Q: The target is a GIY-YIG nuclease family protein from Bacteroidota: MKYHCYILYSRILDKYYVGHTGDLLTERLKKHNSNHKGFTGRALDWELVYHEEFETKTDAYAREREIKGWKSRKKIEALSSVGSEHPDQ

The starting design is a 90-residue minibinder: NFARRNRRNRRLLRELNRAVADPSINPEYLLDDVNIIISMVEELIDELEEAGGGQSQQAQQLLQQAKQQLKQAKRIKRRIRRLLRRRAAQ

Predicted starting complex, target first:
Amino acid sequence: MKYHCYILYSRILDKYYVGHTGDLLTERLKKHNSNHKGFTGRALDWELVYHEEFETKTDAYAREREIKGWKSRKKIEALSSVGSEHPDQ
Amino acid sequence: NFARRNRRNRRLLRELNRAVADPSINPEYLLDDVNIIISMVEELIDELEEAGGGQSQQAQQLLQQAKQQLKQAKRIKRRIRRLLRRRAAQ
């Protein structure tokens, strides 16, 4: 079983989101982009822009915490190589 | 815009809080939602503090509100985790 640390981007929110999962990334992305009864106010335009594979959940989670700890959109963009227009520099 | 982001976070938290109370909604799906909202609130707090969030009364008020939203979001996350534990025990 493979684990992932992943980064999503939403153009509606202009936001990067960092997570980890043991699921297939395609299923994880679909879940992030699914509406469900009773909670309709979320963004549904998440795109997978980066991921890394790990053999253990512990390592994937540690990477997630490391990336979140940067508190730097610029570093996340550099890691993701996202070519989209930046909102402001 | 800080005020607009604060209002959006508040609306999402209200909706999430109602969804957690609804027994027809599988709490497994809400765990992702609460984590995203926590991230959005944390980002707003960081940016307000970086911009000198105590410089104006409005910025100070937004910062205090965002900090309360983070506290609420973490409480909701604990509720979701409790619901998931109870379902696993059945």
């Amino acid at each position: 079983m493979k684990y992932h640390c992943y980064i999503l981007y939403s153009r509606i929110l202009d936001k990067y989101y960092v997570g980890h999962t043991g699921d297939l990334l395609t299923e994880r992305l679909k879940k992030h982009n699914s509406n469900h009864k009773g909670f309709t106010g979320r963004a549904l335009d998440w795109e997978l822009v980066y991921h890394e594979e790990f053999e253990t959940k512990t390592d994937a989670y540690a990477r997630e915490r490391e990336i979140k700890g940067w508190k730097s959109r610029k570093k996340i963009e550099a890691l993701s190589s996202v070519g989209s227009e930046h909102p402001d520099q | 815009n800080f005020a607009r982001r604060n209002r959006r976070n508040r609306r999402l938290l209200r909706e999430l809080n109602r969804a957690v109370a609804d027994p027809s909604i599988n709490p497994e799906y809400l765990l992702d939602d609460v984590n995203i909202i926590i991230s959005m609130v944390e980002e707003l707090i960081d940016e307000l503090e970086e911009a000198g969030g105590g410089q104006s009364q409005q910025a100070q008020q937004l910062l205090q509100q965002a900090k309360q939203q983070l506290k609420q979001a973490k409480r909701i996350k604990r509720r979701i985790r409790r619901l998931l534990r109870r379902r696993a025990a059945q």

Where do they meet?

A: Two binder helices cover a target loop containing Phe39 and the surface beside it. On the first helix, Leu12, Glu15 and Leu16 lie against that loop. On the second, Ile36 meets target Tyr17 and Trp46, while Asp32, Asp33, Glu43 and Asp46 form salt bridges with target Arg28, Arg42, Lys15 and Lys71, respectively. All structures and binding changes here are computed, not measured.

Q: The first trial puts aspartate in place of the binder's Glu43. What is the predicted effect on binding?

A: Improvement. Both side chains form a salt bridge from the second helix to target Lys15. Aspartate is one carbon shorter and may hold that pairing with less loss of freedom, though the contacts alone don't explain the gain. This variant becomes the reference, the design that trials build on and are compared with.

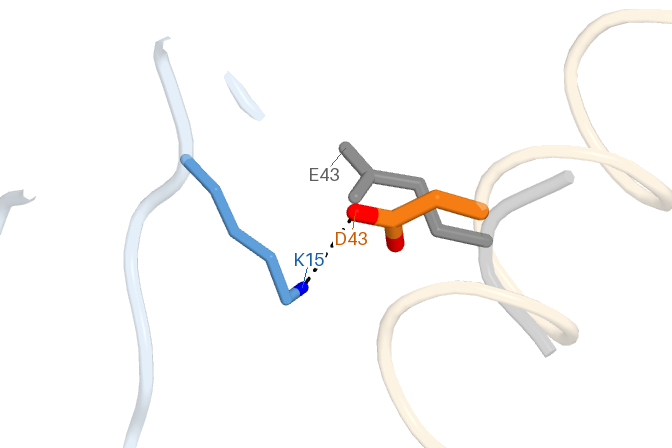
Aspartate (orange) in place of Glu43 (gray), with target Lys15 in blue. The close-ups each come from a single predicted structure, whose polar contacts are dashed; the description keeps to bonds found in a majority of the models.

Q: Is binding predicted to be tighter or looser with glutamate in place of Asp46?

A: Much looser. In the reference, Asp46 on the second helix only grazes target Lys71, whereas glutamate rests against it. The charge is unchanged, and the added contact leaves the decline unexplained. Asp46 stays.

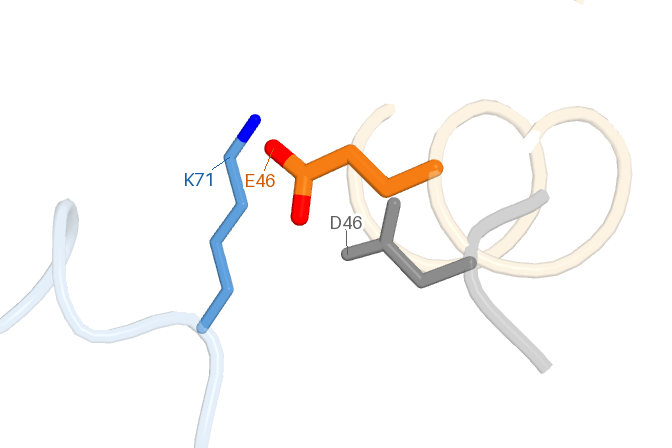
Glutamate in place of Asp46, with target Lys71.

Q: Do tyrosine in place of Leu12, methionine in place of Ile36 and glutamine in place of Ser39 make a better or worse binder?

A: A far worse one, by prediction. In the reference, Leu12 touches target Phe39 and Gly41, Ile36 sits against Tyr17 and Trp46, and Ser39 hydrogen-bonds to Lys15. Longer side chains may crowd these sites, but the variant cannot be placed reliably, and no single substitution can be blamed.

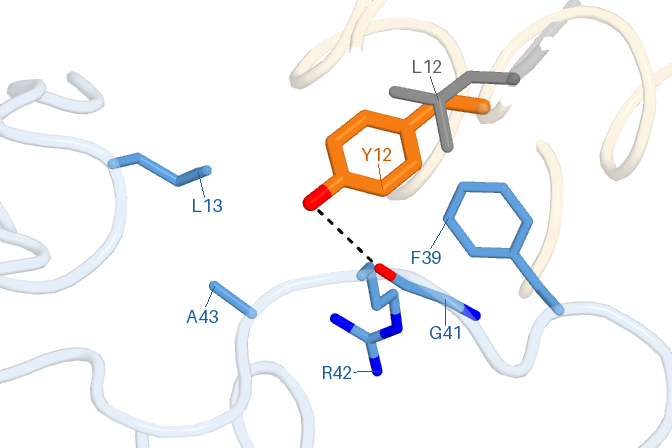
Tyrosine in place of Leu12, with target Leu13, Phe39, Gly41 and Arg42.

Q: With tyrosine in place of Ala19, glutamate in place of Asn35 and leucine in place of Met40, would the design bind less well than the reference?

A: Yes, it is expected to bind far less well. Ala19 brushes target Gly38, Asn35 lies against Tyr17, and Met40 reaches Leu13 and Lys15. Tyrosine may need too much room, or branched leucine may fit less readily than flexible methionine, but there is no trustworthy bound structure to check.

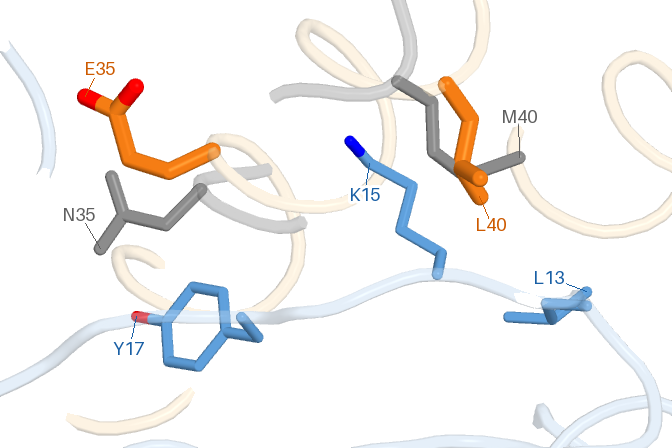
Leucine in place of Met40 and glutamate in place of Asn35, with target Leu13, Lys15 and Tyr17.

Q: How would you sum up the effect of isoleucine in place of Leu16?

A: A large predicted decline. Leu16, on the first helix, leans on target Phe39, while isoleucine keeps no consistent target contact. The two are equal in size, so branching nearer the backbone may put the ring out of reach in this design.

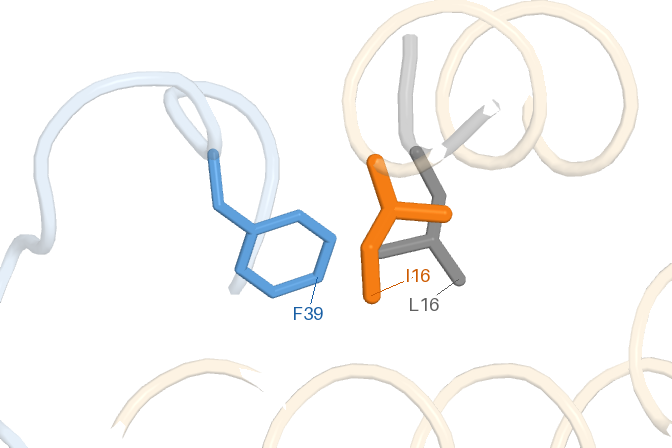
Isoleucine in place of Leu16, with target Phe39.

Q: Tighter or looser with phenylalanine in place of Glu15, serine in place of Asp33 and valine in place of Ile36?

A: Far looser, as modelled. Glu15 hydrogen-bonds to the side chain and backbone of target Thr40, which phenylalanine's ring cannot reproduce. Serine lacks the charge for Asp33's bridge to target Arg42, and valine offers Tyr17 and Trp46 less surface. Any of these could contribute, and the variant's placement is uncertain.

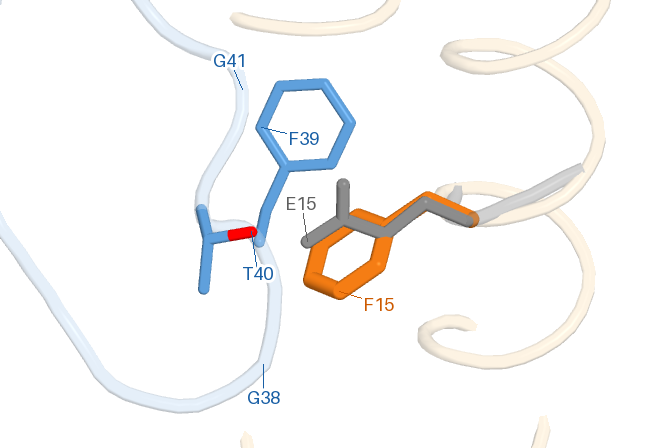
Phenylalanine in place of Glu15, overlaid on the reference's pose, with target Gly38, Phe39, Thr40 and Gly41.

Q: How do you rate the binder with arginine in place of Leu12, glutamate in place of Leu16 and alanine in place of Ser24?

A: It is predicted to be much worse. Both leucines cover target Phe39, and charged replacements probably suit that nonpolar ring poorly. Alanine also lacks the hydroxyl through which Ser24, in the binder's loop, hydrogen-bonds to target Lys37. No dependable complex emerges, and the effects cannot be separated.

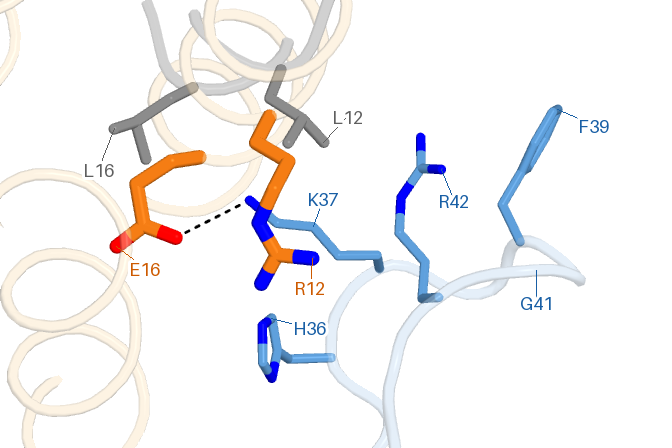
Arginine in place of Leu12 and glutamate in place of Leu16, with target Lys37, Phe39, Gly41 and Arg42.

Q: Would phenylalanine in place of Leu12 bind less well than the reference?

A: Yes, less well, according to the prediction. Like leucine, it touches target Phe39 and Gly41. The rigid ring may fit less comfortably among its present neighbours, but the contacts show no clear cause. The reference still carries only the Asp43 substitution.

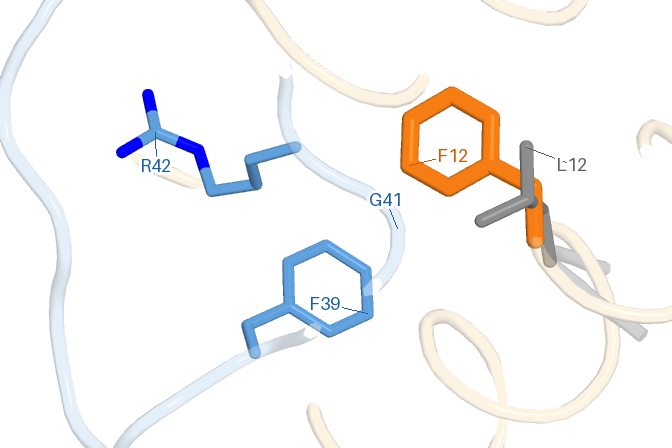
Phenylalanine in place of Leu12, with target Phe39, Gly41 and Arg42.

Q: Briefly, what follows from aspartate in place of Ala21, glutamate in place of Ile25 and phenylalanine in place of Tyr29?

A: A steep decline in computed binding. Ala21 has no lasting target contact, Ile25 in the binder's loop touches target Gly38, and Tyr29 meets His36 through packing and a backbone hydrogen bond. New charges might unsettle the region linking the helices, but the variant's arrangement is too uncertain to tell.

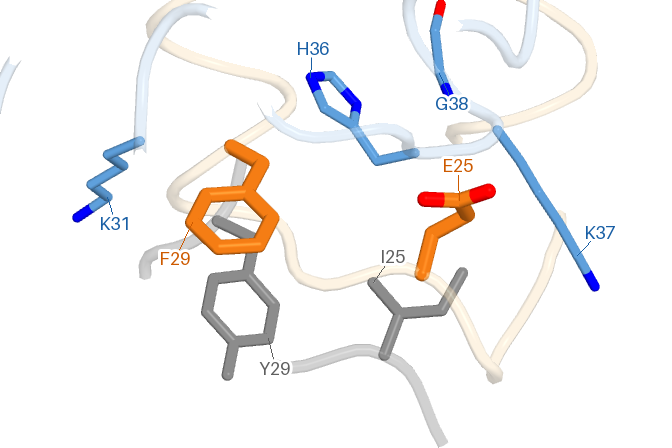
Phenylalanine in place of Tyr29 and glutamate in place of Ile25, with target Lys31, His36, Lys37 and Gly38.

Q: Does glutamate in place of Ser39 tighten or loosen binding?

A: It loosens predicted binding greatly. Serine, on the second helix, hydrogen-bonds to target Lys15 and touches Tyr17. Glutamate keeps the Tyr17 contact and forms salt bridges with Lys15 and Lys68, so the contacts don't account for the result. Perhaps pulling a larger, charged group out of water costs more than those bridges repay.

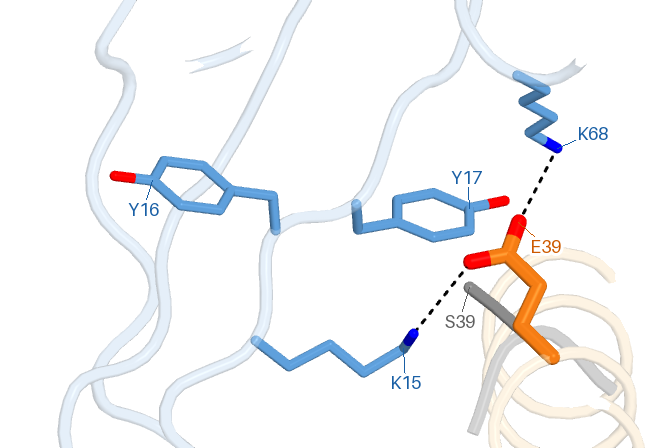
Glutamate in place of Ser39, with target Lys15, Tyr16, Tyr17 and Lys68.

Q: Is the binder better or worse with alanine in place of Leu12, phenylalanine in place of Leu16 and isoleucine in place of Asp33?

A: Far worse in the prediction. All three original residues touch target Phe39, and Asp33 also pairs with Arg42. Reshaping the ring's surroundings while removing that charge plausibly spoils the fit, though no reliable binding mode is available to show it.

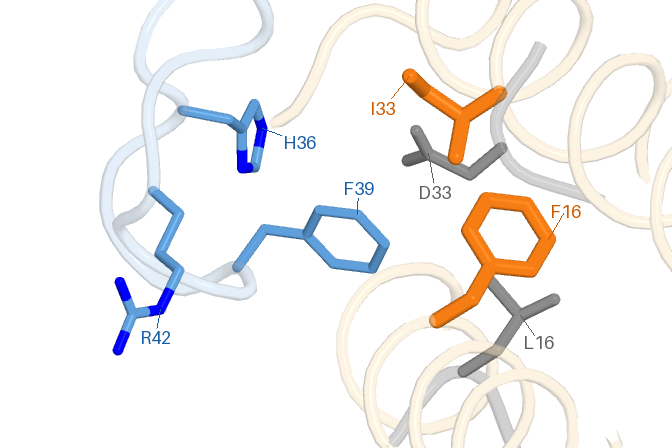
Isoleucine in place of Asp33 and phenylalanine in place of Leu16, with target His36, Phe39 and Arg42.

Q: Would leucine in place of Asp32 weaken binding relative to the reference?

A: No, it is predicted to bind better. Aspartate, on the second helix, bridges to target Arg28 and touches His32. Leucine gives up the bridge and nestles against Arg28, Lys31 and His32 on a target helix. Arginine and lysine have long hydrocarbon stems, which probably suit a nonpolar partner. Nearby, binder Glu28 gains a salt bridge to target Lys31, and binder Tyr29 gains contact with Lys31 and Ser34. The new reference carries Leu32 and Asp43.

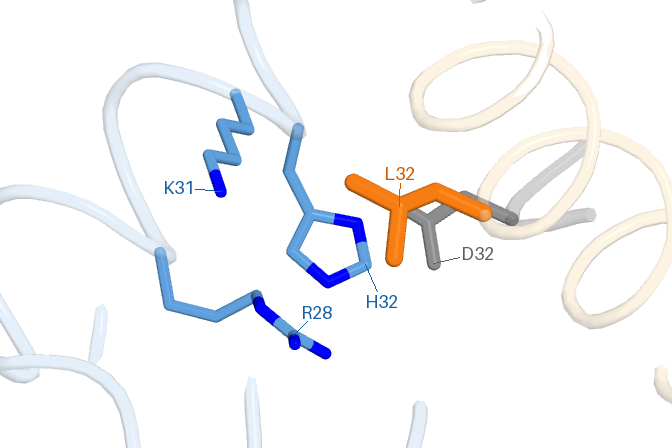
Leucine in place of Asp32, with target Arg28, Lys31 and His32.

Q: What is the short verdict on tryptophan in place of Met40?

A: A sharp decline in expected binding. Methionine extends from the second helix to target Leu13 and Lys15. Tryptophan's rigid double ring may be too bulky there, although its own contacts cannot be assigned with confidence.

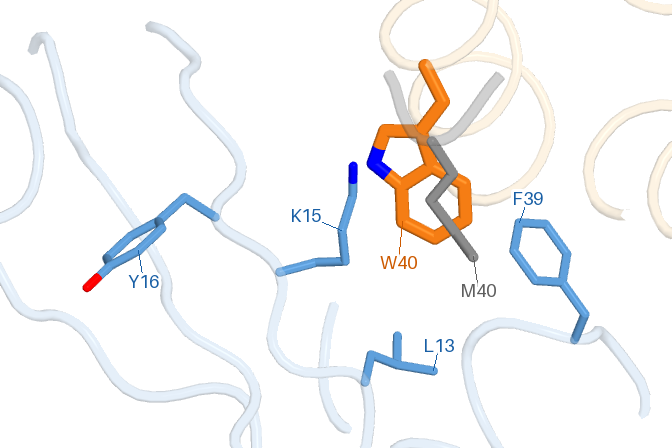
Tryptophan in place of Met40, with target Leu13, Lys15, Tyr16 and Phe39.

Q: Tighter or looser after proline in place of Glu28, tyrosine in place of Ile36 and tyrosine in place of Asp46?

A: Much looser, by prediction, and the binder sits differently. Ile36 contacts target Tyr17, His32 and Trp46, whereas tyrosine lies against Lys2, His4 and Leu24 and hydrogen-bonds to the backbone of Lys2 and Gly22. Binder positions 28 and 46 lose their bridges to target Lys31 and Lys71 and find no stable partners. The new contacts apparently fail to replace the old.

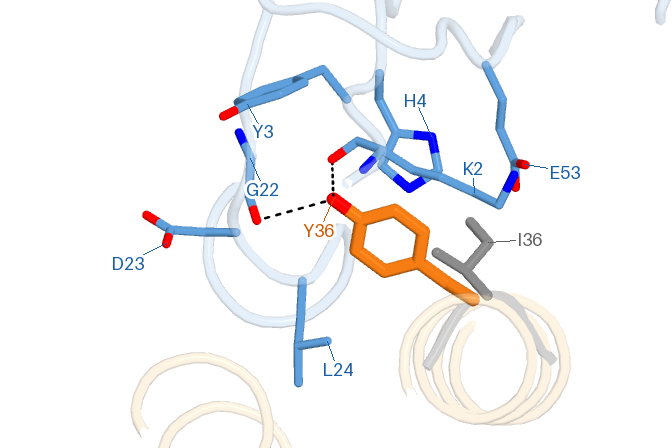
Tyrosine in place of Ile36, with the reference binder overlaid on the new pose, beside target Lys2, His4, Gly22 and Leu24.

Q: Would you expect a better or worse binder from valine in place of Ile25, asparagine in place of Asp33 and glutamate in place of Asp46?

A: A much worse one is predicted, with no convincing placement. Ile25 touches target Lys37, Asp33 engages His36, Phe39 and Arg42, and Asp46 pairs with Lys71. Neutral asparagine cannot keep the salt bridge to Arg42, but Glu46 already fares badly alone in an earlier trial, so the lost charge need not be the cause.

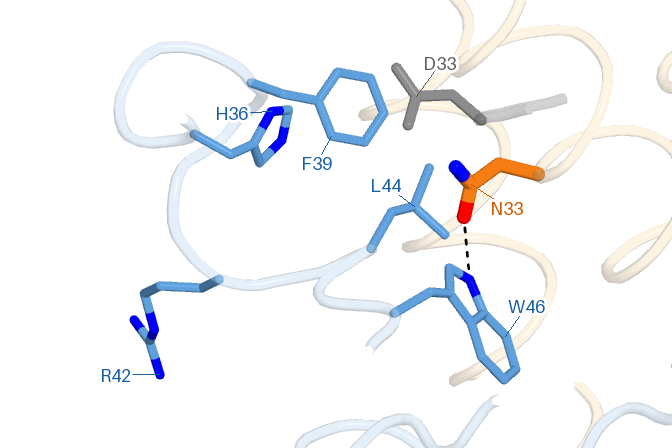
Asparagine in place of Asp33, with target His36, Phe39, Arg42 and Trp46.

Q: With phenylalanine in place of Leu12, valine in place of the binder's Leu13 and isoleucine in place of Leu16, would the design bind less well?

A: No, modelled binding improves. In this reference Leu12 touches only target Gly41, while phenylalanine reaches Phe39 too. Position 16 shifts from target Phe39 to Gly38, and position 13 has no regular target contact before or after. Elsewhere, binder Glu15, Asp33 and Ile36 gain packing against target Thr40, His36 and Phe39, respectively, though Ile36 leaves His32.

Phe12 and Ile16 each do harm alone in the earlier reference. They may accommodate each other, or depend on Val13 or Leu32; no variant separates these possibilities. All three first-helix substitutions join the reference.

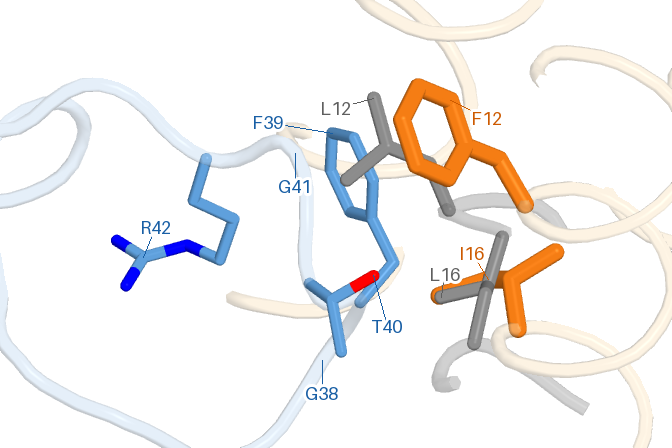
Phenylalanine in place of Leu12 and isoleucine in place of Leu16, with the target loop from Gly38 to Arg42.

Q: In brief, what does histidine in place of Leu32 do?

A: It brings a large decline in predicted binding. Histidine still touches target Arg28 and Lys31 but loses His32, and binder Glu28 and Tyr29 stop resting against Lys31. Glu28 is also no longer close to the like charge of target Asp23, apparently too little compensation. Since leucine outperforms both aspartate and histidine, this patch seems to prefer a nonpolar side chain. Leu32 stays.

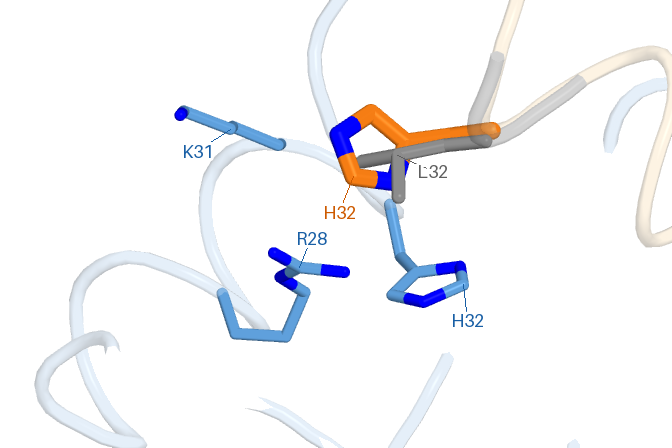
Histidine in place of Leu32, with target Arg28, Lys31 and His32.

Q: Which design is best overall?

A: The one carrying Phe12, Val13, Ile16, Leu32 and Asp43. Its interface is confidently modelled, and it is predicted to bind far better than the start: NFARRNRRNRRFVREINRAVADPSINPEYLLLDVNIIISMVEDLIDELEEAGGGQSQQAQQLLQQAKQQLKQAKRIKRRIRRLLRRRAAQ

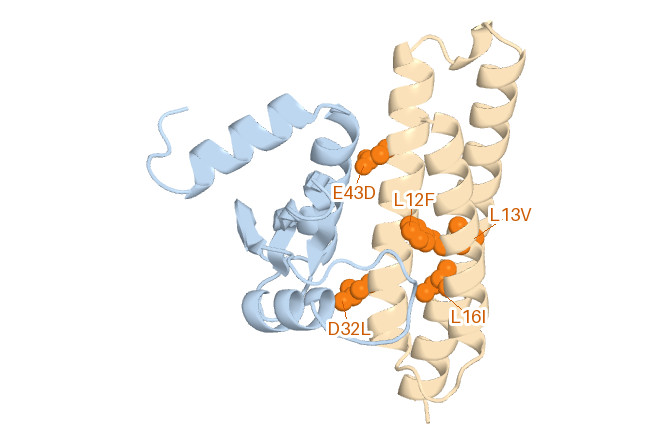
The final complex, with the target pale blue, the binder pale orange and the substituted side chains as orange spheres.

Q: What does this target want from a binder?

A: The predictions favor nonpolar cover around target Phe39, supplied by binder Phe12, Ile36, Ile37 and Met40, with Ile36 also against Tyr17 and Trp46. Phe12, Val13 and Ile16 are supported only as a set. At binder position 32, they favor leucine against target Arg28, Lys31 and His32.

Around that packing, the favored design keeps Glu15 hydrogen-bonded to target Thr40, a small Ser39 and a short, acidic Asp43 at Lys15, and salt bridges from Glu28, Asp33 and Asp46 to target Lys31, Arg42 and Lys71.

The predictions argue against glutamate at binder position 39 or 46, tryptophan at 40 and histidine at 32. Every combination replacing Asp33 or Ile36 also fares badly, though neither is changed alone. Despite the site's many positive charges, side-chain fit appears to matter more than adding salt bridges.